# Reshaping a minibinder against a flavin reductase-like protein

The target was a bacterial protein containing a flavin reductase-like domain, and the sequence used may cover only that domain. The site combined a loop and helix near its N-terminus, several strands, and a second helical patch with neighboring loops.

Target sequence: MKSNKEVSTMNKINISNAPAYTSPNSMTLICTEKPDGSTNLATLAFWAFASTNPGKIMFSLNKGAYSLELLAEKKEVVLAIPGVELTGALIGCGTCSGRDTDKAAKVGLTMQEVEGTNIKAPVPCKLLIHATVAQTMDADDHVVHLCDVKGVYGDEDVNAVFGWKGYAEFAAAQQK

Starting 71-residue binder: MDRGEKLYFELLKLRDDFREAAKSLLEEAIESGALKSEGEIKEARQETHEAIDEVEAAVNNFIQNNFFQGR

Predicted structure:
Amino acid sequence: MKSNKEVSTMNKINISNAPAYTSPNSMTLICTEKPDGSTNLATLAFWAFASTNPGKIMFSLNKGAYSLELLAEKKEVVLAIPGVELTGALIGCGTCSGRDTDKAAKVGLTMQEVEGTNIKAPVPCKLLIHATVAQTMDADDHVVHLCDVKGVYGDEDVNAVFGWKGYAEFAAAQQK
Amino acid sequence: MDRGEKLYFELLKLRDDFREAAKSLLEEAIESGALKSEGEIKEARQETHEAIDEVEAAVNNFIQNNFFQGR
């Protein structure tokens, strides 16, 4: 690829452009329970492991997110790491609100039961993390959630989908 | 395609088109000799980077706050 900048130059960039520099970016579908008992899904990129002894994850939700309202009522979540087959669902769930829509039906998702919760998760996923919200922290345009892990389920054969080019493209990552 | 998905892809296209055009303009200025010194080339690269960064930041920030943040 031809570039007009010199090699080894660090350029100042805006933080909102930084995700393009950290590709491949792990993507999630965050699953939460609606008042009617059905499962809401939302595409979420701002997440990390926070501890493994004991298990904790963290994620950050925009203050306008429906998932934030749902988690204020019920402090329970399933974080799903989707397989590459769910690329369309990542885009679909990320571009509409579950407030107005049954997202699973809209994007044609098959849903599965998750042990110990009424929250469902899509199929196929590389990883499912069942967790409860322990703390939140205001991060201006977002709210950070620190969660206690309740259960972790993995499928080694699923090829996880990642975000590329600042969440502009979605594809698997090739190892090696 | 859903209206939200259409808007998402339209915003991405605008972002990517700006980057392409800005880079092409810089490349033409360098290849044509319109920039006469290494100092002028360095300044033009920086100005091009800043313009791209600002346009992409506006689009990416809108996407990150309205689409892919747990809506």

All structures and outcomes here were computed rather than measured, so read every effect on binding as a prediction. Each variant was made from the best binder so far, called the parent. Substituted residues always belong to the binder, and the residues they touch belong to the target.

## Helix 2 and the C-terminal tail

The first variant put asparagine in place of Glu27 and methionine in place of Asp53. Glu27, in helix 1, had no steady target contact, while Asp53, in helix 2, lay against Ile13 and Asn14 and hydrogen-bonded to Asn14 and Asn17. Our calculations indicated that the pair disfavored complex formation. No reliable bound arrangement emerged. Methionine cannot reproduce a carboxylate's hydrogen bonds, which is a plausible cause.

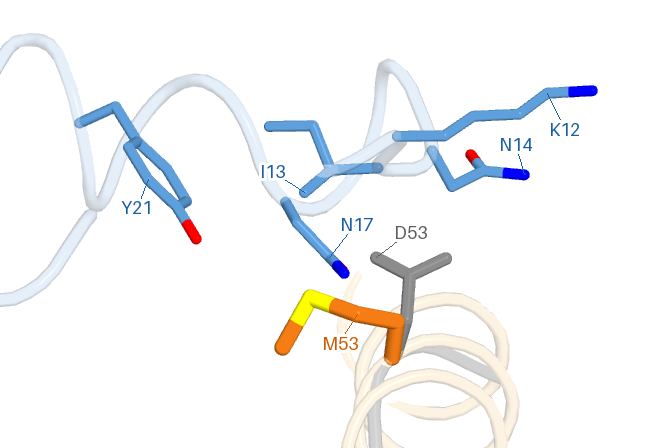
Methionine (orange) in place of Asp53 (gray), with target residues including Ile13, Asn14 and Asn17 in blue. Dashes in these pictures mark polar contacts in a single prediction; the text follows the consensus of the predictions, so the two can differ.

Next came valine in place of Phe68, a tail residue that rested on the target's Thr43, Ile91, Gly94 and Phe170. The resulting binder was predicted to be far tighter and became the parent. Val68 packed against Thr43, Ala45 and Tyr167, and its backbone hydrogen-bonded to that of Ala45. The binder's Gln69 also gained a bond to Ala45. The smaller side chain probably let the tail settle closer to this stretch of target backbone.

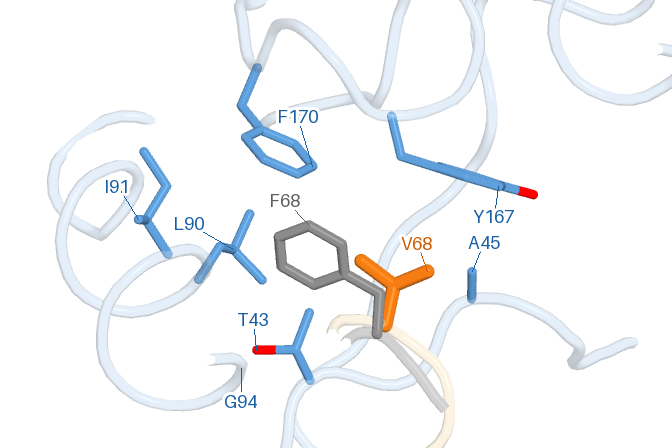
Valine in place of Phe68, with target Thr43, Ala45, Ile91, Tyr167 and Phe170.

Another variant carried threonine in place of both Glu38 and Val68, and tyrosine in place of Gln69. Glu38 had no steady partner, and Val68 made the contacts just described. Gln69 touched Phe46 and His142 within a hydrogen-bond network that also reached Thr43, Ala45, Ser60 and Asn62. Predicted affinity was severely compromised, and the binder could not be placed with confidence. A bulky ring at 69 or added polarity at 68 may have unseated the tail.

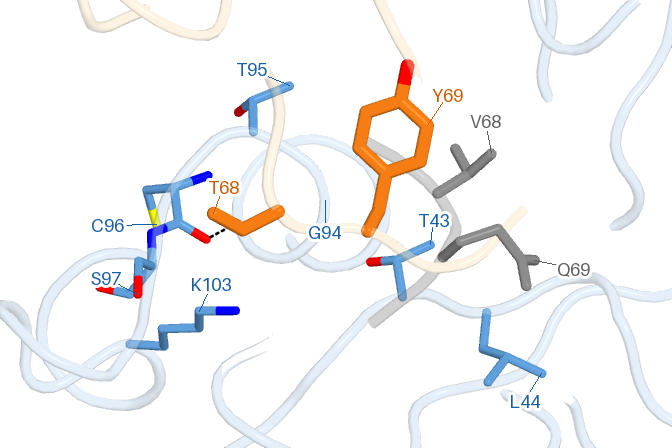
Tyrosine in place of Gln69 and threonine in place of Val68, with target Thr43, Leu44, Gly94 and Thr95.

Glycine in place of Asp53 was paired with leucine in place of Asn61, changing residues that bonded to the target's Asn14 and Asn17, and to Ser16, respectively. The calculations indicated less favorable binding. Gly53 kept only a backbone bond to Asn17, and Leu61 merely grazed Ser16. Lost polar contacts and glycine's poor helix propensity could both have contributed.

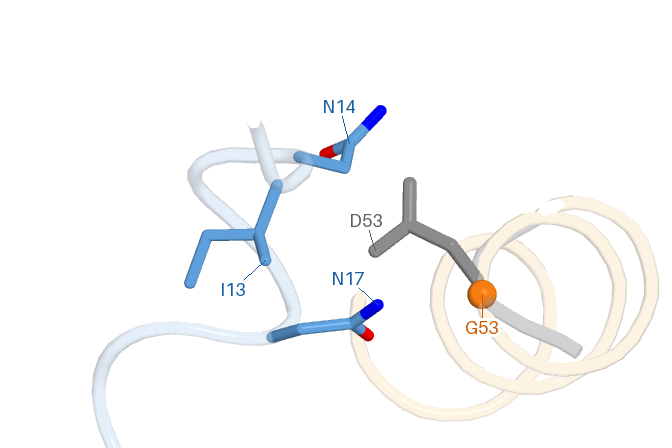
Glycine in place of Asp53, with target Ile13, Asn14 and Asn17.

Glutamine in place of Asp53 came with leucine in place of Gln64 and alanine in place of Asn66. Asp53 held its usual partners, Gln64 bonded to the Ser16 backbone and touched Phe46 and Tyr167, and Asn66 brushed Gly94. This binder was modeled as far looser than the parent. Gln53 kept only part of the aspartate's network, Leu64 lost the Ser16 bond, and the tail lost contacts with Thr43 and Ala45. Changes in the helix seem to have spread to the tail.

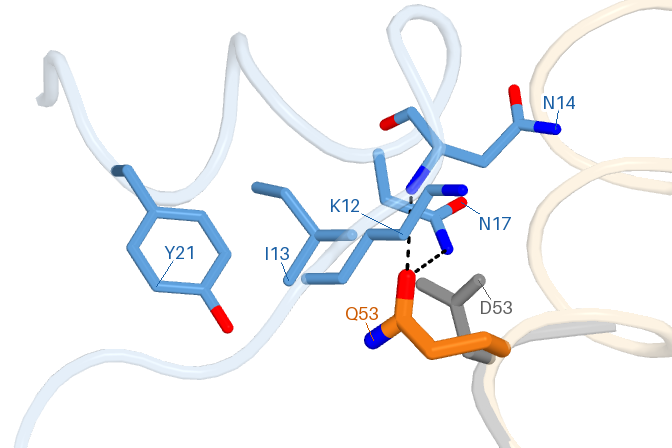
Glutamine in place of Asp53, with target Ile13, Asn14 and Asn17.

## The chain ends and their neighboring helices

One variant combined histidine in place of Asp2, leucine in place of Glu56 and glutamate in place of Ala57. Asp2 formed a salt bridge with the target's Lys106, Glu56 hardly reached Asn17, and Ala57 sat against Asn14 with a backbone bond to Asn17. Computed affinity fell sharply, with no trustworthy bound structure. Losing the salt bridge or crowding Asn14 could explain this.

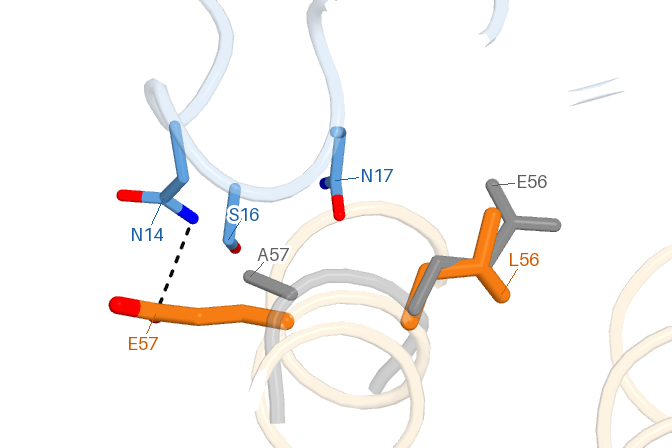
Glutamate in place of Ala57 and leucine in place of Glu56, with target Asn14, Ser16 and Asn17.

The next had arginine in place of Glu56, aspartate in place of Asn61 and glutamate in place of Arg71. Glu56 skimmed Asn17, Asn61 bonded to Ser16, and Arg71 lay on Thr95 and Cys96 while pairing backbones with Tyr66. Our calculations indicated that these substitutions strongly disfavored the complex. Positions 56 and 61 kept their contacts, and Glu71 gained a bond to Ser97 and a salt bridge with Arg99. However, the binder's Arg15, Asn60 and Asn65 each lost a contact. The contacts do not readily explain so large a drop.

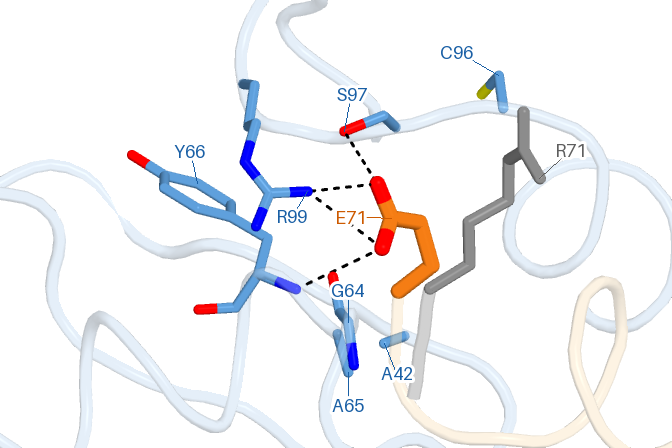
Glutamate in place of Arg71, with target Tyr66, Cys96, Ser97 and Arg99.

Isoleucine in place of Leu12 was tried with asparagine in place of Gln69. Leu12, in helix 1, touched Ala168, and Gln69 held its network around Phe46 and His142. The binder was predicted to be tighter, and both substitutions were carried forward. Ile12 still touched Ala168. Asn69 gave up the Thr43 and Ser60 bonds, kept those to Ala45, Phe46, Asn62 and His142, and added packing against Leu44. The binder's Asn65 also engaged Asp141. The shorter amide may have fitted better, although its effect was not isolated.

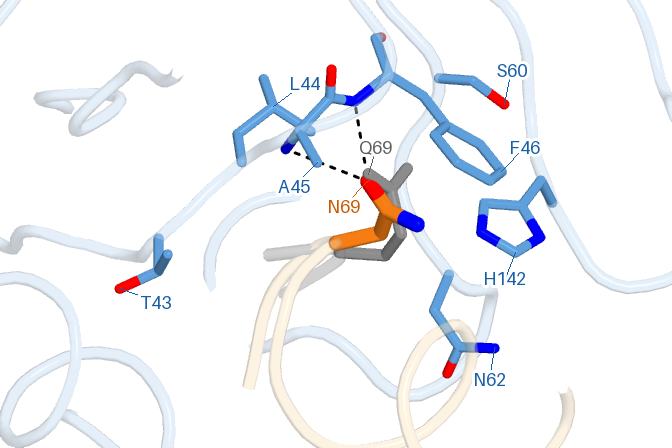
Asparagine in place of Gln69, with target Leu44, Ala45, Phe46, Asn62 and His142.

Serine in place of Tyr8 came with glycine in place of Glu38. Tyr8, in helix 1, covered the target's Ile91 and Thr95 and bonded to the Tyr167 backbone, whereas Glu38 had no lasting contact. Expected affinity was badly compromised. Neither new residue held the target, and the binder's Asp2, Glu5 and Phe9 lost contacts too. The ring probably anchored helix 1, though glycine may also have destabilized helix 2.

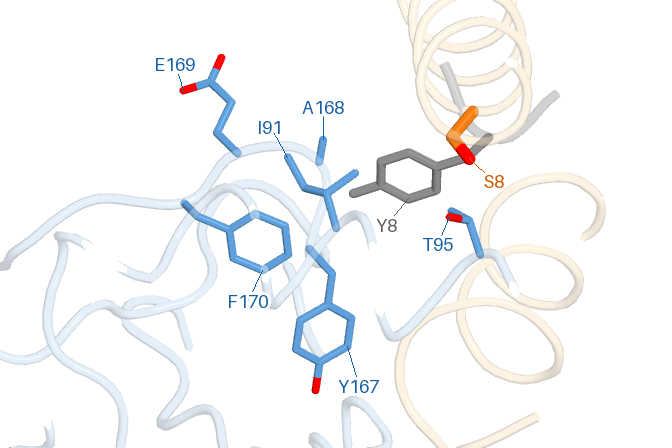
Serine in place of Tyr8, with target Ile91, Thr95 and Tyr167.

## The junction between helix 2 and the tail

Leucine in place of Val68 changed only the residue packed against the target's Ala45 and Tyr167. The calculations indicated that it disfavored binding. Leu68 kept the Ala45 backbone bond and the Tyr167 contact but no longer packed against Ala45, and the binder's Tyr8 lost its packing on Ile91 and Thr95. Together with the phenylalanine comparison, this suggested limited room at position 68.

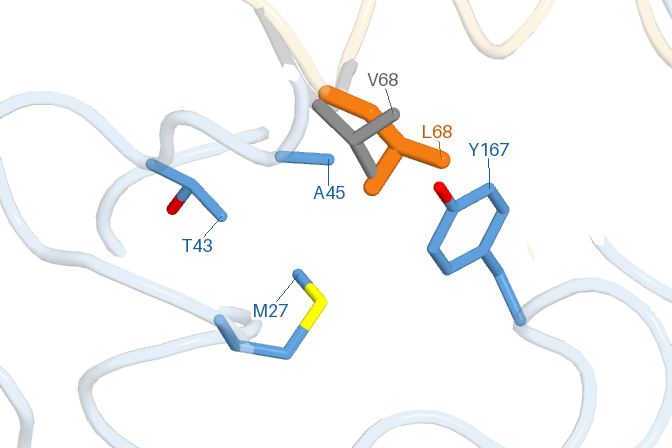
Leucine in place of Val68, with target Met27, Thr43, Ala45 and Tyr167.

Glutamine was then put in place of both Asn65, which contacted Asn62 and Asp141, and Asn69, which nestled against Leu44, Phe46 and His142. The result was a looser predicted binder than the parent. Gln65 still bonded to both partners, while Gln69 regained the Thr43 and Ser60 bonds but lost Leu44 and Ala45. This was consistent with a preference for the shorter amide at 69, though position 65 may have mattered too.

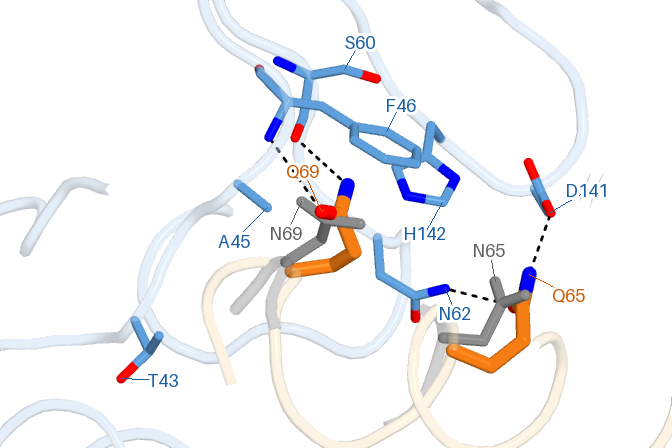
Glutamine in place of Asn69 and Asn65, with target Thr43, Phe46, Asn62, Asp141 and His142.

Another variant had serine in place of Leu25, threonine in place of Asn61 and methionine in place of Phe67. Leu25 had no steady target contact, Asn61 bonded to Ser16, and Phe67 leaned on Thr95. Predicted affinity improved, and this became the parent. Ser25 stayed off the target, Thr61 kept the Ser16 bond, and Met67 only brushed Thr43, Gly94 and Thr95. The binder's Tyr8 and Ala57 gained bonds to Ala168 and Ser16, respectively. A subtle repositioning may have helped, but no single substitution can be credited.

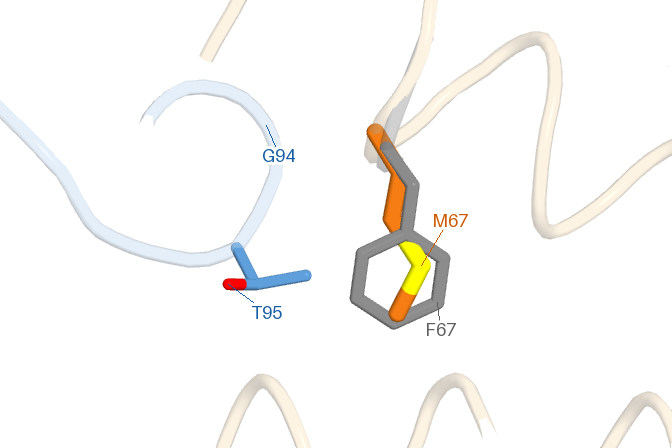
Methionine in place of Phe67, with target Gly94 and Thr95.

## The contact faces of the helices

Glutamate in place of Asp53 and isoleucine in place of Ala57 enlarged two residues that both touched the target's Asn14 and bonded to Asn17. Our calculations indicated less favorable complex formation. Glu53 lost its packing and side-chain bond with Asn14, and position 57 lost its backbone bond to Ser16. Keeping the charge was apparently not enough when both side chains grew.

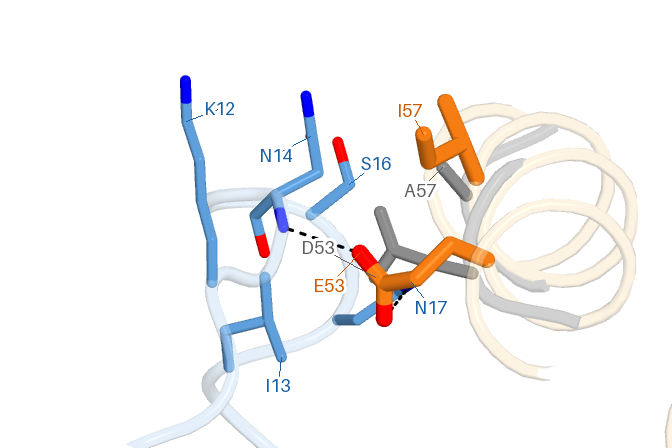
Glutamate in place of Asp53 and isoleucine in place of Ala57, with target Ile13, Asn14, Ser16 and Asn17.

Alanine in place of Asp53 and leucine in place of Ala57 altered the same contacts. This binder was modeled as far looser than the parent. Ala53 made only a backbone bond to Asn14, Leu57 only packed against it, and the binder's Thr61 lost Ser16. Dismantling most of this polar network probably explains the larger penalty.

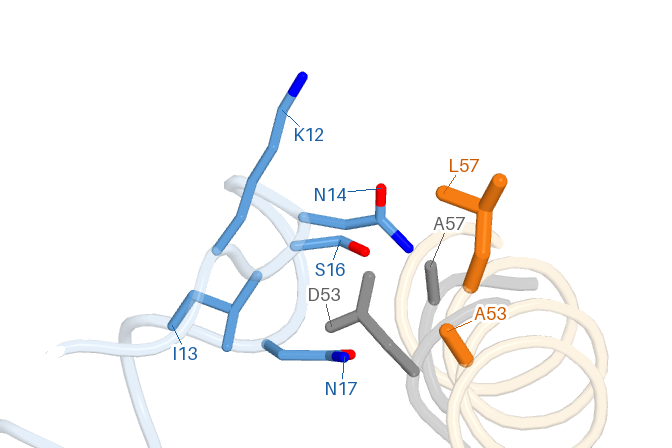
Alanine in place of Asp53 and leucine in place of Ala57, with target Ile13, Asn14, Ser16 and Asn17.

Phenylalanine in place of Tyr8 was combined with serine in place of Ala57. Tyr8 covered Ile91 and Thr95 and bonded to the Tyr167 and Ala168 backbones, while Ala57 contacted Asn14, Ser16 and Asn17. Predicted affinity was essentially unaltered, and the parent was kept. Phe8 packed against Ile91 and Ala168 without hydrogen bonds, and Ser57 retained all of alanine's partners. The ring may matter more than its hydroxyl, unless serine offset a loss.

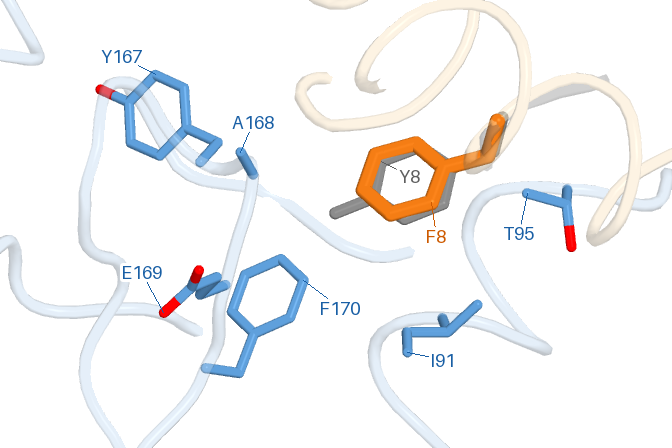
Phenylalanine in place of Tyr8, with target Ile91, Thr95, Tyr167 and Ala168.

## The whole interface

The best design carried Ile12, Ser25, Thr61, Met67, Val68 and Asn69. It had a confidently modeled interface and was predicted to bind far better than the starting binder.

Final binder: MDRGEKLYFELIKLRDDFREAAKSSLEEAIESGALKSEGEIKEARQETHEAIDEVEAAVNTFIQNNMVNGR

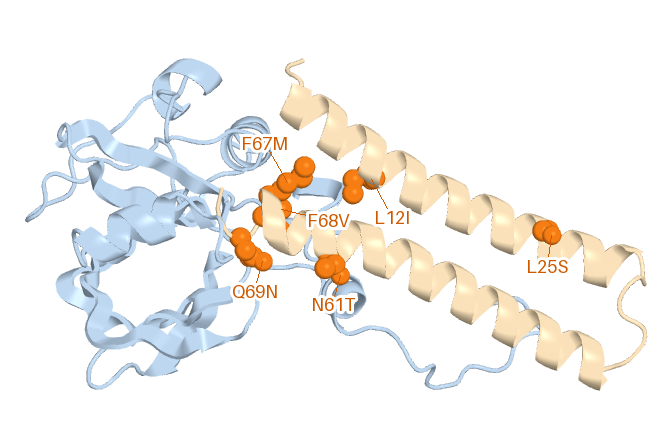
The final complex, with the target in pale blue, the binder in pale orange and side chains that differ from the start as orange spheres.

The predictions favored a tail whose backbone hydrogen-bonded to the target's Thr43, Ala45 and Asn62. The clearest preference was for a compact hydrophobic side chain at binder position 68, where valine beat both phenylalanine and leucine in single substitutions.

The other preferences were inferred from combined substitutions. They pointed to a short amide at 69 beside the target's Phe46 and His142, and an aromatic ring at 8 over its Ile91. Facing the target's Asn14, Ser16 and Asn17, they favored aspartate at 53, a small residue at 57 and a neutral hydrogen-bonding residue at 61. They argued against replacing Asp53, removing the ring at 8, or adding bulk at 57, 68 or 69.